The target was a glutathione S-transferase from Pseudomonadota.

Target sequence: MREIVTFLELYLELTVRELYPEAFFGGKVSDNVKERQLKLLTRYIPAFARLAKFSPYIAGDTFTLADCAAAVHLPLVSSCTKIIYGKDLLADLPVKDYLKTLSERPSVQKVNADRKANTELMLSRNK

Starting minibinder sequence: MSPSLSRDVRAFLRSLRRRLRELDFADESFGADGEDGRPKRAAYREFFRFLARQLRRLVRALLRQ

The predicted pose of the binder on its target:
């Protein structure tokens, strides 16, 4: 459980957040950074797949702190890599079904609803 | 509440605070002072504050179970 939280934070989120300015906020990320982060993610995502159990939660049969981190970060990794590289780098992992399982929980439903509302607010401010 | 869960929650919240402090590293992506990137930097910082709130909400719900 703790190992998975550390991996999500230090290897997936820390790596992919370098791309967020361009993916979501109209900024610019250099081609050198994009190439570097792609090489890192290509290594880190298979390593994450070896740690994650998806049975049905990220660390096993119990919802833990690791699922809290995954619920927030994995959708962003998918969206960001699809926007920047043209391909969801998590597509070969059972992340979509996993996130659907998490969305059965009221706390996750609220987080998902808040994310949708925040996106709409951000878009309205940019007009 | 178990001591190991409490320790894990404290470690997670500490990591979250560290991430918010490291937002300055993202400023390079929007250019330097005086460019059109300033409103986007504010939105970028607000995005990470929003993520922090989402994480805290999930952690609080976990602790209530």

All structures and binding effects described here were predicted by computation, and none was measured.

The first mutant, F47L/Q54F/L62N, was predicted to bind less tightly than the starting design, which remained the incumbent. In the binder's second helix, Phe47 had rested against target Tyr20, Phe25 and Leu76, Gln54 had hydrogen-bonded to the backbone of target Val111, and Leu62 had covered target Phe63, Thr64, Leu65 and Cys68. Phenylalanine cannot form that side-chain bond, and asparagine probably suited the largely nonpolar patch poorly, but the mutant could not be placed reliably enough to check.

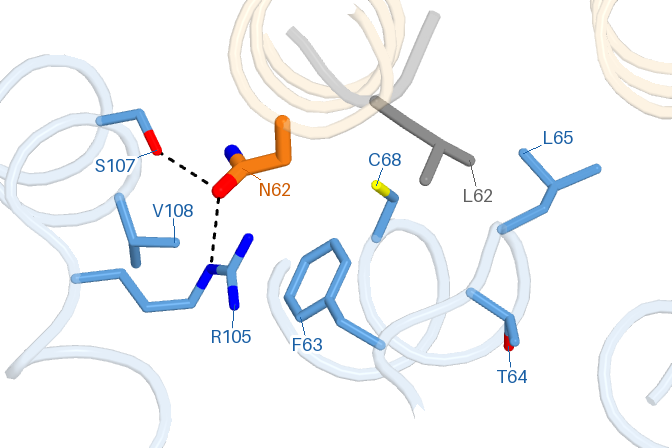
L62N near target Phe63, Thr64, Leu65 and Cys68, with the old side chain in gray, the new one in orange and target residues in blue. Here and below, any dashes link polar atoms that lie close in one sampled model; only those that persist from model to model count as bonds in the text.

F25Y/Y44N/F47V seemed to leave predicted affinity intact and was not adopted. Binder Tyr25 lost the loop's contact with target Arg17 and Glu18. In the second helix, Asn44 touched target Arg17 but lacked the tyrosine's hydrogen bond and ring packing, while Val47 kept target Tyr20 and Phe25 without reaching Leu76. New contacts, including a salt bridge from binder Lys40 to target Glu18, may have compensated.

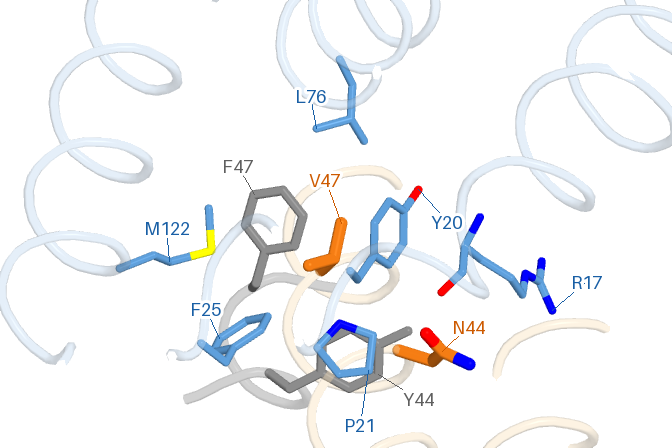
F47V and Y44N beside target Arg17, Tyr20, Pro21, Phe25 and Leu76.

For the loop mutant F25P/S29D, binding was expected to be on par with that of the incumbent, which was retained. Binder Pro25 made no lasting contact, suggesting that the ring was dispensable in this background. Binder Asp29, like the serine, lay against target Pro21 and bonded to target Lys28 through the two backbones, an interaction needing no particular side chain.

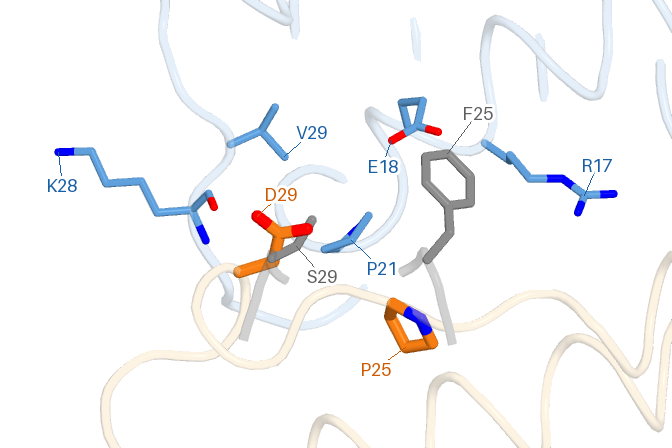
S29D and F25P near target Arg17, Glu18, Pro21 and Lys28.

The F50Y/L58M/V59S mutant was modelled as binding less tightly than the incumbent. Along the second helix, Phe50 had lain against target Asp114, Arg115 and Asn118, Leu58 against target Cys68, Ser107, Val108 and Val111, and Val59 against target Leu65 and Cys68. A polar serine may have weakened this hydrophobic face, although no dependable complex emerged and the mutations could not be separated.

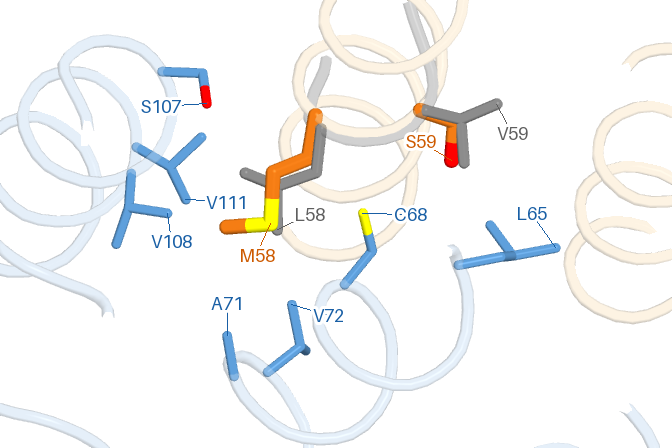
L58M and V59S among target Leu65, Cys68, Val108 and Val111.

F48I/L58V/A61Y appeared to diminish predicted affinity greatly. Binder Phe48 had packed against target Arg17 and Tyr20, whereas Ala61, further along the same helix, had only grazed target Ser107. The β-branched replacements at 48 and 58 could have cost both reach and helix stability, and tyrosine may have crowded the interface. With the binding mode unresolved, these remained conjectures.

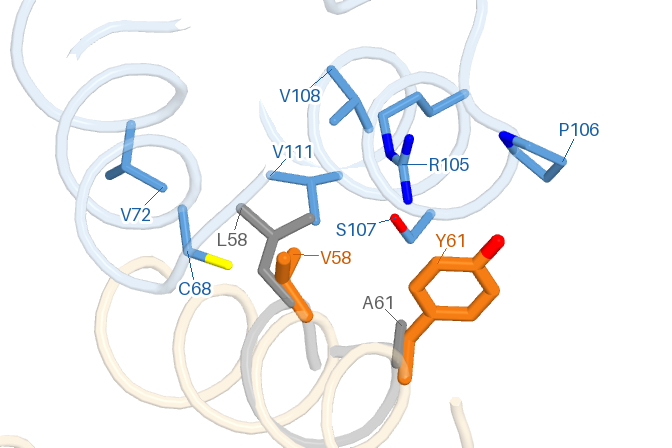
L58V and A61Y near target Cys68, Ser107, Val108 and Val111.

For F47L/L58A/L62M, binding was expected to be far weaker than the incumbent's. Again the binder found no well-defined position. Alanine would leave empty much of the space that binder Leu58 had filled between target Cys68, Val108 and Val111. This was a plausible cause, since every mutant replacing that leucine fared poorly, though it was never changed alone.

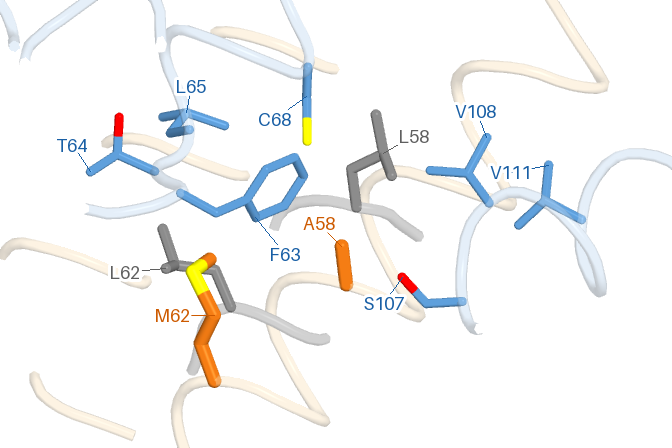
L62M and L58A against target Phe63, Leu65, Cys68, Val108 and Val111.

The A43K/F50Y mutant was predicted to hold the target less tightly than the incumbent, still the starting design. The small Ala43 of the second helix had sat against target Phe25, where a long, charged lysine might fit badly. Tyrosine added a hydroxyl to the ring facing target Asp114, Arg115 and Asn118. The modelled complex was too uncertain to show which mattered.

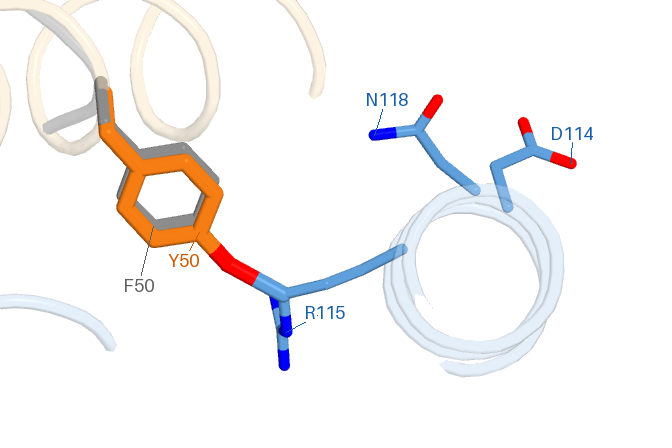
F50Y beside target Asp114, Arg115 and Asn118.

L23N/L55K seemed to enhance predicted affinity greatly, and this mutant became the incumbent. Leu55, in the second helix, had touched only target Val72. Lysine kept that contact, extended along target Ala69 and His73, hydrogen-bonded to the histidine and formed a salt bridge with target Glu9. Its hydrocarbon stem and charged tip apparently suited a nonpolar site with polar partners at its edge. In the binder's loop, Asn23 hydrogen-bonded to target Arg17, where leucine had made no consistent contact, so either mutation could have contributed.

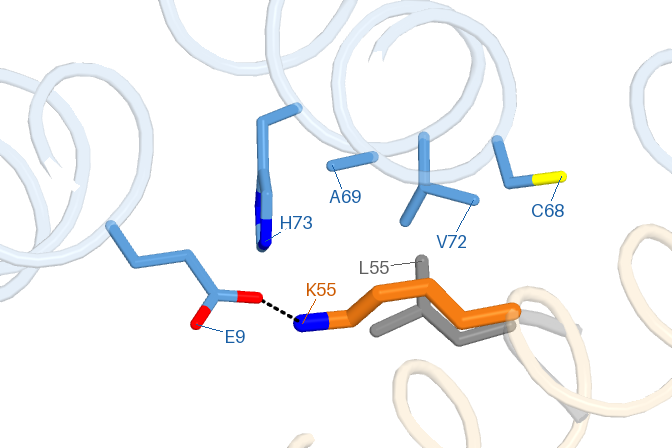
L55K among target Glu9, Ala69, Val72 and His73.

For N23P/S29P/F48L, binding was expected to be stronger than the new incumbent's, and all three mutations were carried forward alongside Lys55. Binder Pro23 exchanged the asparagine's hydrogen bond for packing against target Arg17 and Glu18, while Pro29 preserved the serine's contacts. Binder Leu48 kept target Arg17 but released Tyr20. The backbones of binder Arg19 and Arg21 now bonded to target Arg17, and binder Phe25 settled on target Pro21. The prolines may have stiffened the loop in a favorable shape, although their effect was not isolated from that of F48L.

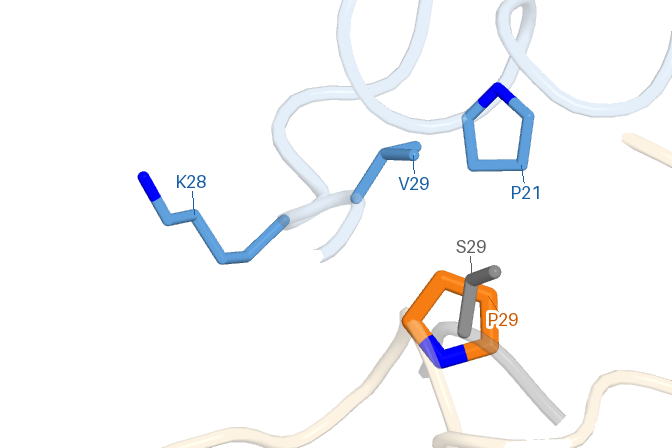
S29P beside target Pro21, Lys28 and Val29.

The F25T/F30L/D33G mutant was computed to bind far less tightly than the incumbent. The binder's loop residues Phe25 and Phe30 had both leaned on target Pro21; threonine lost this contact and leucine scarcely maintained it. Aromatic rings pack well against proline, so their removal offered a likely explanation. Binder position 33 had no stable contact before or after, but glycine could have loosened the loop.

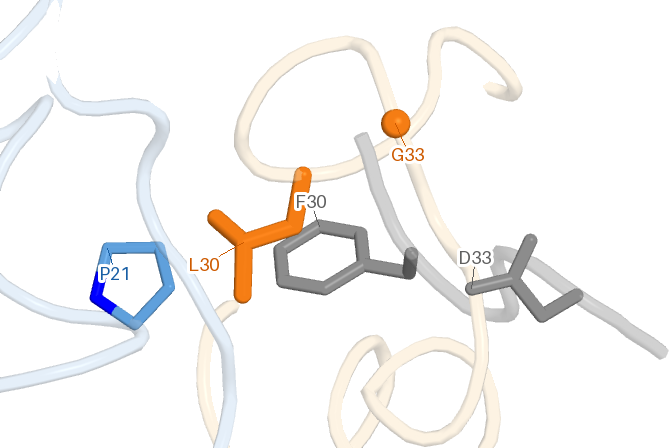
F30L and D33G with target Pro21, the old binder superimposed on the new pose.

Y44F/Q65E seemed to diminish modelled affinity sharply. Binder Phe44 still packed against target Tyr20, Pro21 and Phe25, but without a hydroxyl it could not bond to the backbone of target Arg17. New salt bridges joined the binder's terminal Glu65 to target Arg105 and binder Arg57 to target Asp114. The lost hydrogen bond may have mattered in this background, but the earlier mutant containing Y44N had tolerated its absence, so the contacts did not fully explain the decline.

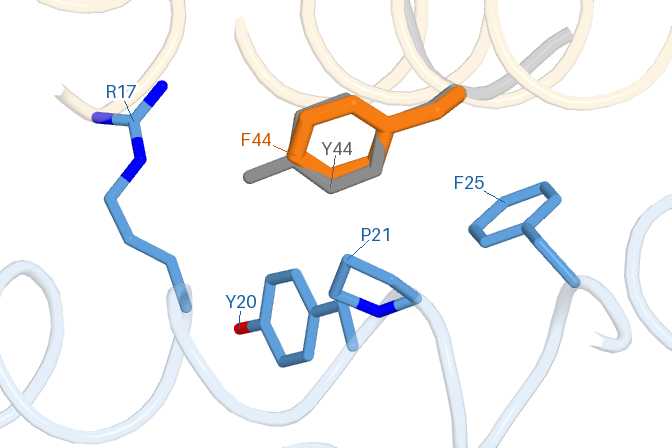
Y44F among target Arg17, Tyr20, Pro21 and Phe25.

For F25T/R57T, binding was expected to be weaker than the incumbent's. In the second helix, Thr57 kept the packing against target Lys110 and Val111 while removing a positive charge near that lysine, which in principle should have helped. However, binder Thr25 left target Pro21 and merely brushed Glu18, and binder Arg21 and Pro23 lost their hold on target Arg17. Disturbance of the proline-containing loop may have outweighed any electrostatic relief.

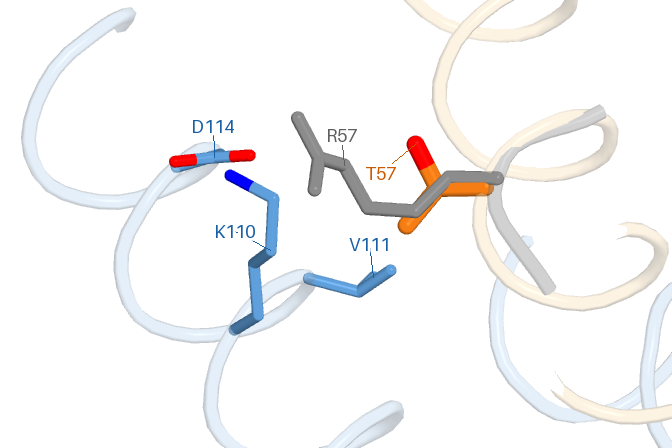
R57T near target Lys110, Val111 and Asp114.

The F30L/Y44F/L48Q mutant was predicted to bind much less tightly than the incumbent. Binder Leu30 still reached target Pro21, and Gln48 traded packing against target Arg17 for a hydrogen bond to target Glu13. Arg17 also lost its hydrogen bonds with binder positions 19, 21 and 44 and its contact with Pro23. The new polar contact apparently could not offset this wider loosening.

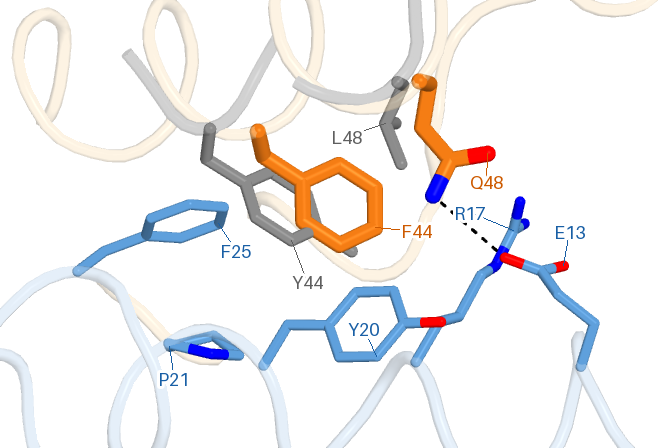
Y44F and L48Q near target Glu13, Arg17, Tyr20 and Phe25.

R19V/F30M/F50Y appeared to reduce predicted affinity greatly. In the first helix, valine abolished Arg19's salt bridge to target Glu9, and the backbone bond to target Arg17 disappeared too. Binder Met30 lay against target Glu18 instead of Pro21, and other loop contacts were lost. Binder Tyr50 hydrogen-bonded to the backbones of target Asp114 and Arg115 but no longer packed against them, possibly a poor exchange, since every mutant containing F50Y fell behind.

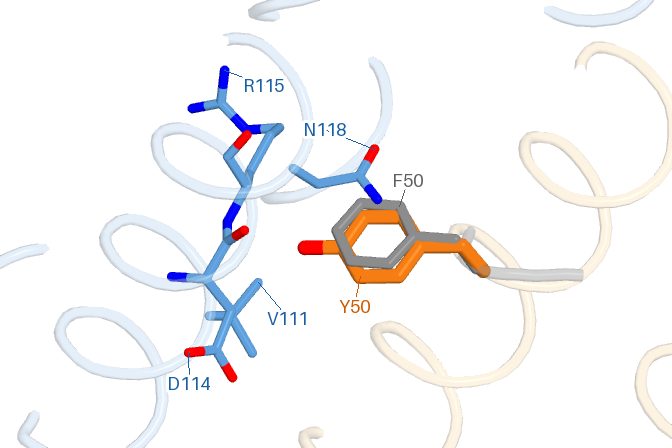
F50Y with target Val111, Asp114, Arg115 and Asn118.

For L16A/P23N, binding was expected to fall short of the incumbent's. The restored binder Asn23 neither packed like proline nor recovered its earlier bond to target Arg17. Position 16, in the first helix, made no persistent target contact with either side chain, but leucine may have supported the binder's fold. Binder Arg19 also lost its salt bridge and Tyr44 its hydrogen bond, suggesting effects beyond the mutated sites.

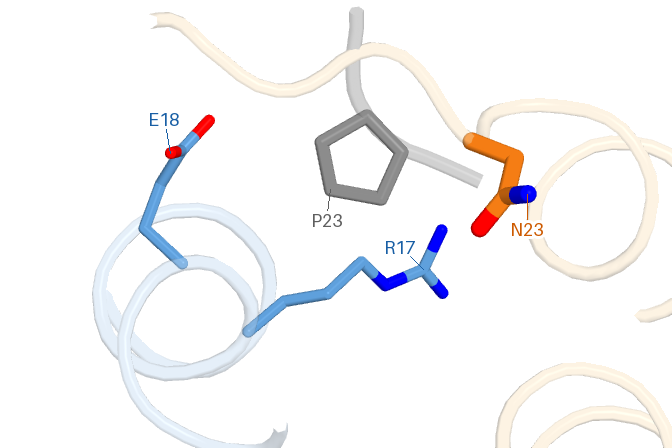
P23N beside target Arg17 and Glu18.

The F12S/R19S mutant was modelled as binding far less tightly than the incumbent. Phe12, in the first helix, had spanned target Val5, Leu65 and Ala69, whereas serine reached only Leu65. Binder Ser19 kept the backbone bond to target Arg17 but lost the salt bridge to target Glu9. The helix probably needed the hydrophobic bulk, the charge or both.

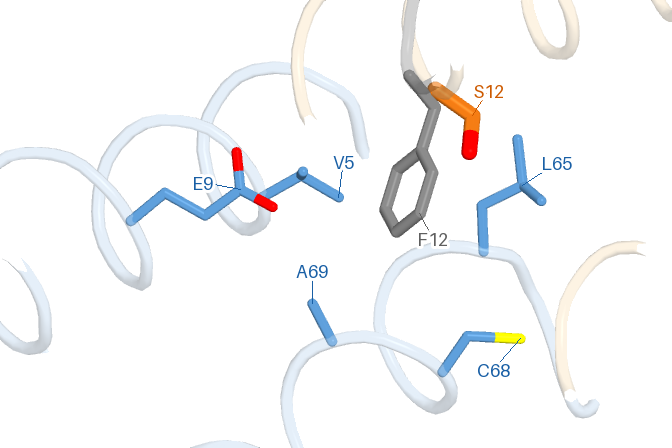
F12S near target Val5, Glu9, Leu65 and Ala69.

The best design overall was therefore the ninth mutant, which differed from the start by L23P, S29P, F48L and L55K and was predicted to bind far more tightly, with a confidently modelled interface.

Final sequence: MSPSLSRDVRAFLRSLRRRLREPDFADEPFGADGEDGRPKRAAYREFLRFLARQKRRLVRALLRQ

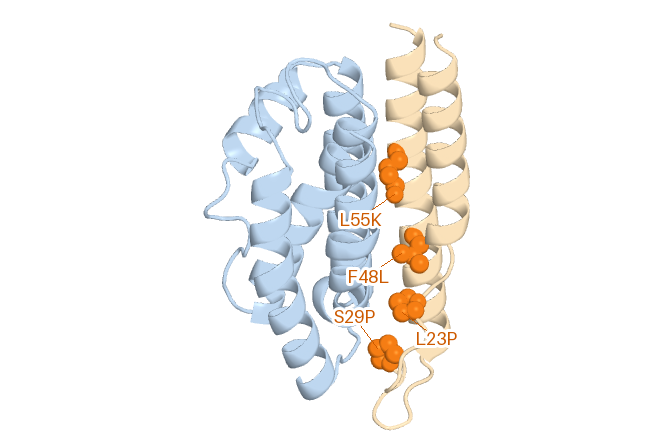
The final complex, with the target in pale blue, the binder in pale orange and side chains differing from the start as orange spheres.

Taken together, the predictions favored a largely hydrophobic second helix, with Phe47 against target Tyr20 and Phe25, Phe50 along target Asp114 and Arg115, Leu51 on target Val72 and Leu76, and Leu58, Val59 and Leu62 covering the patch around target Leu65, Cys68 and Val111. The first helix added the bulky Phe12. Long, positive side chains at binder positions 19 and 55 complemented target Glu9. In the loop, the favored arrangement combined prolines at 23 and 29 with aromatic rings at 25 and 30 against target Pro21, while the binder's backbone, Tyr44 and Leu48 held target Arg17.

The predictions disfavored mutants that replaced Leu58, put small or polar residues on the hydrophobic face, introduced tyrosine at 50 or removed Arg19. Once the loop prolines were present, they also disfavored those lacking the loop's aromatic rings or the Tyr44 hydroxyl, and new polar contacts elsewhere did not rescue them. Because every mutant combined mutations, each preference for an individual residue remained an inference.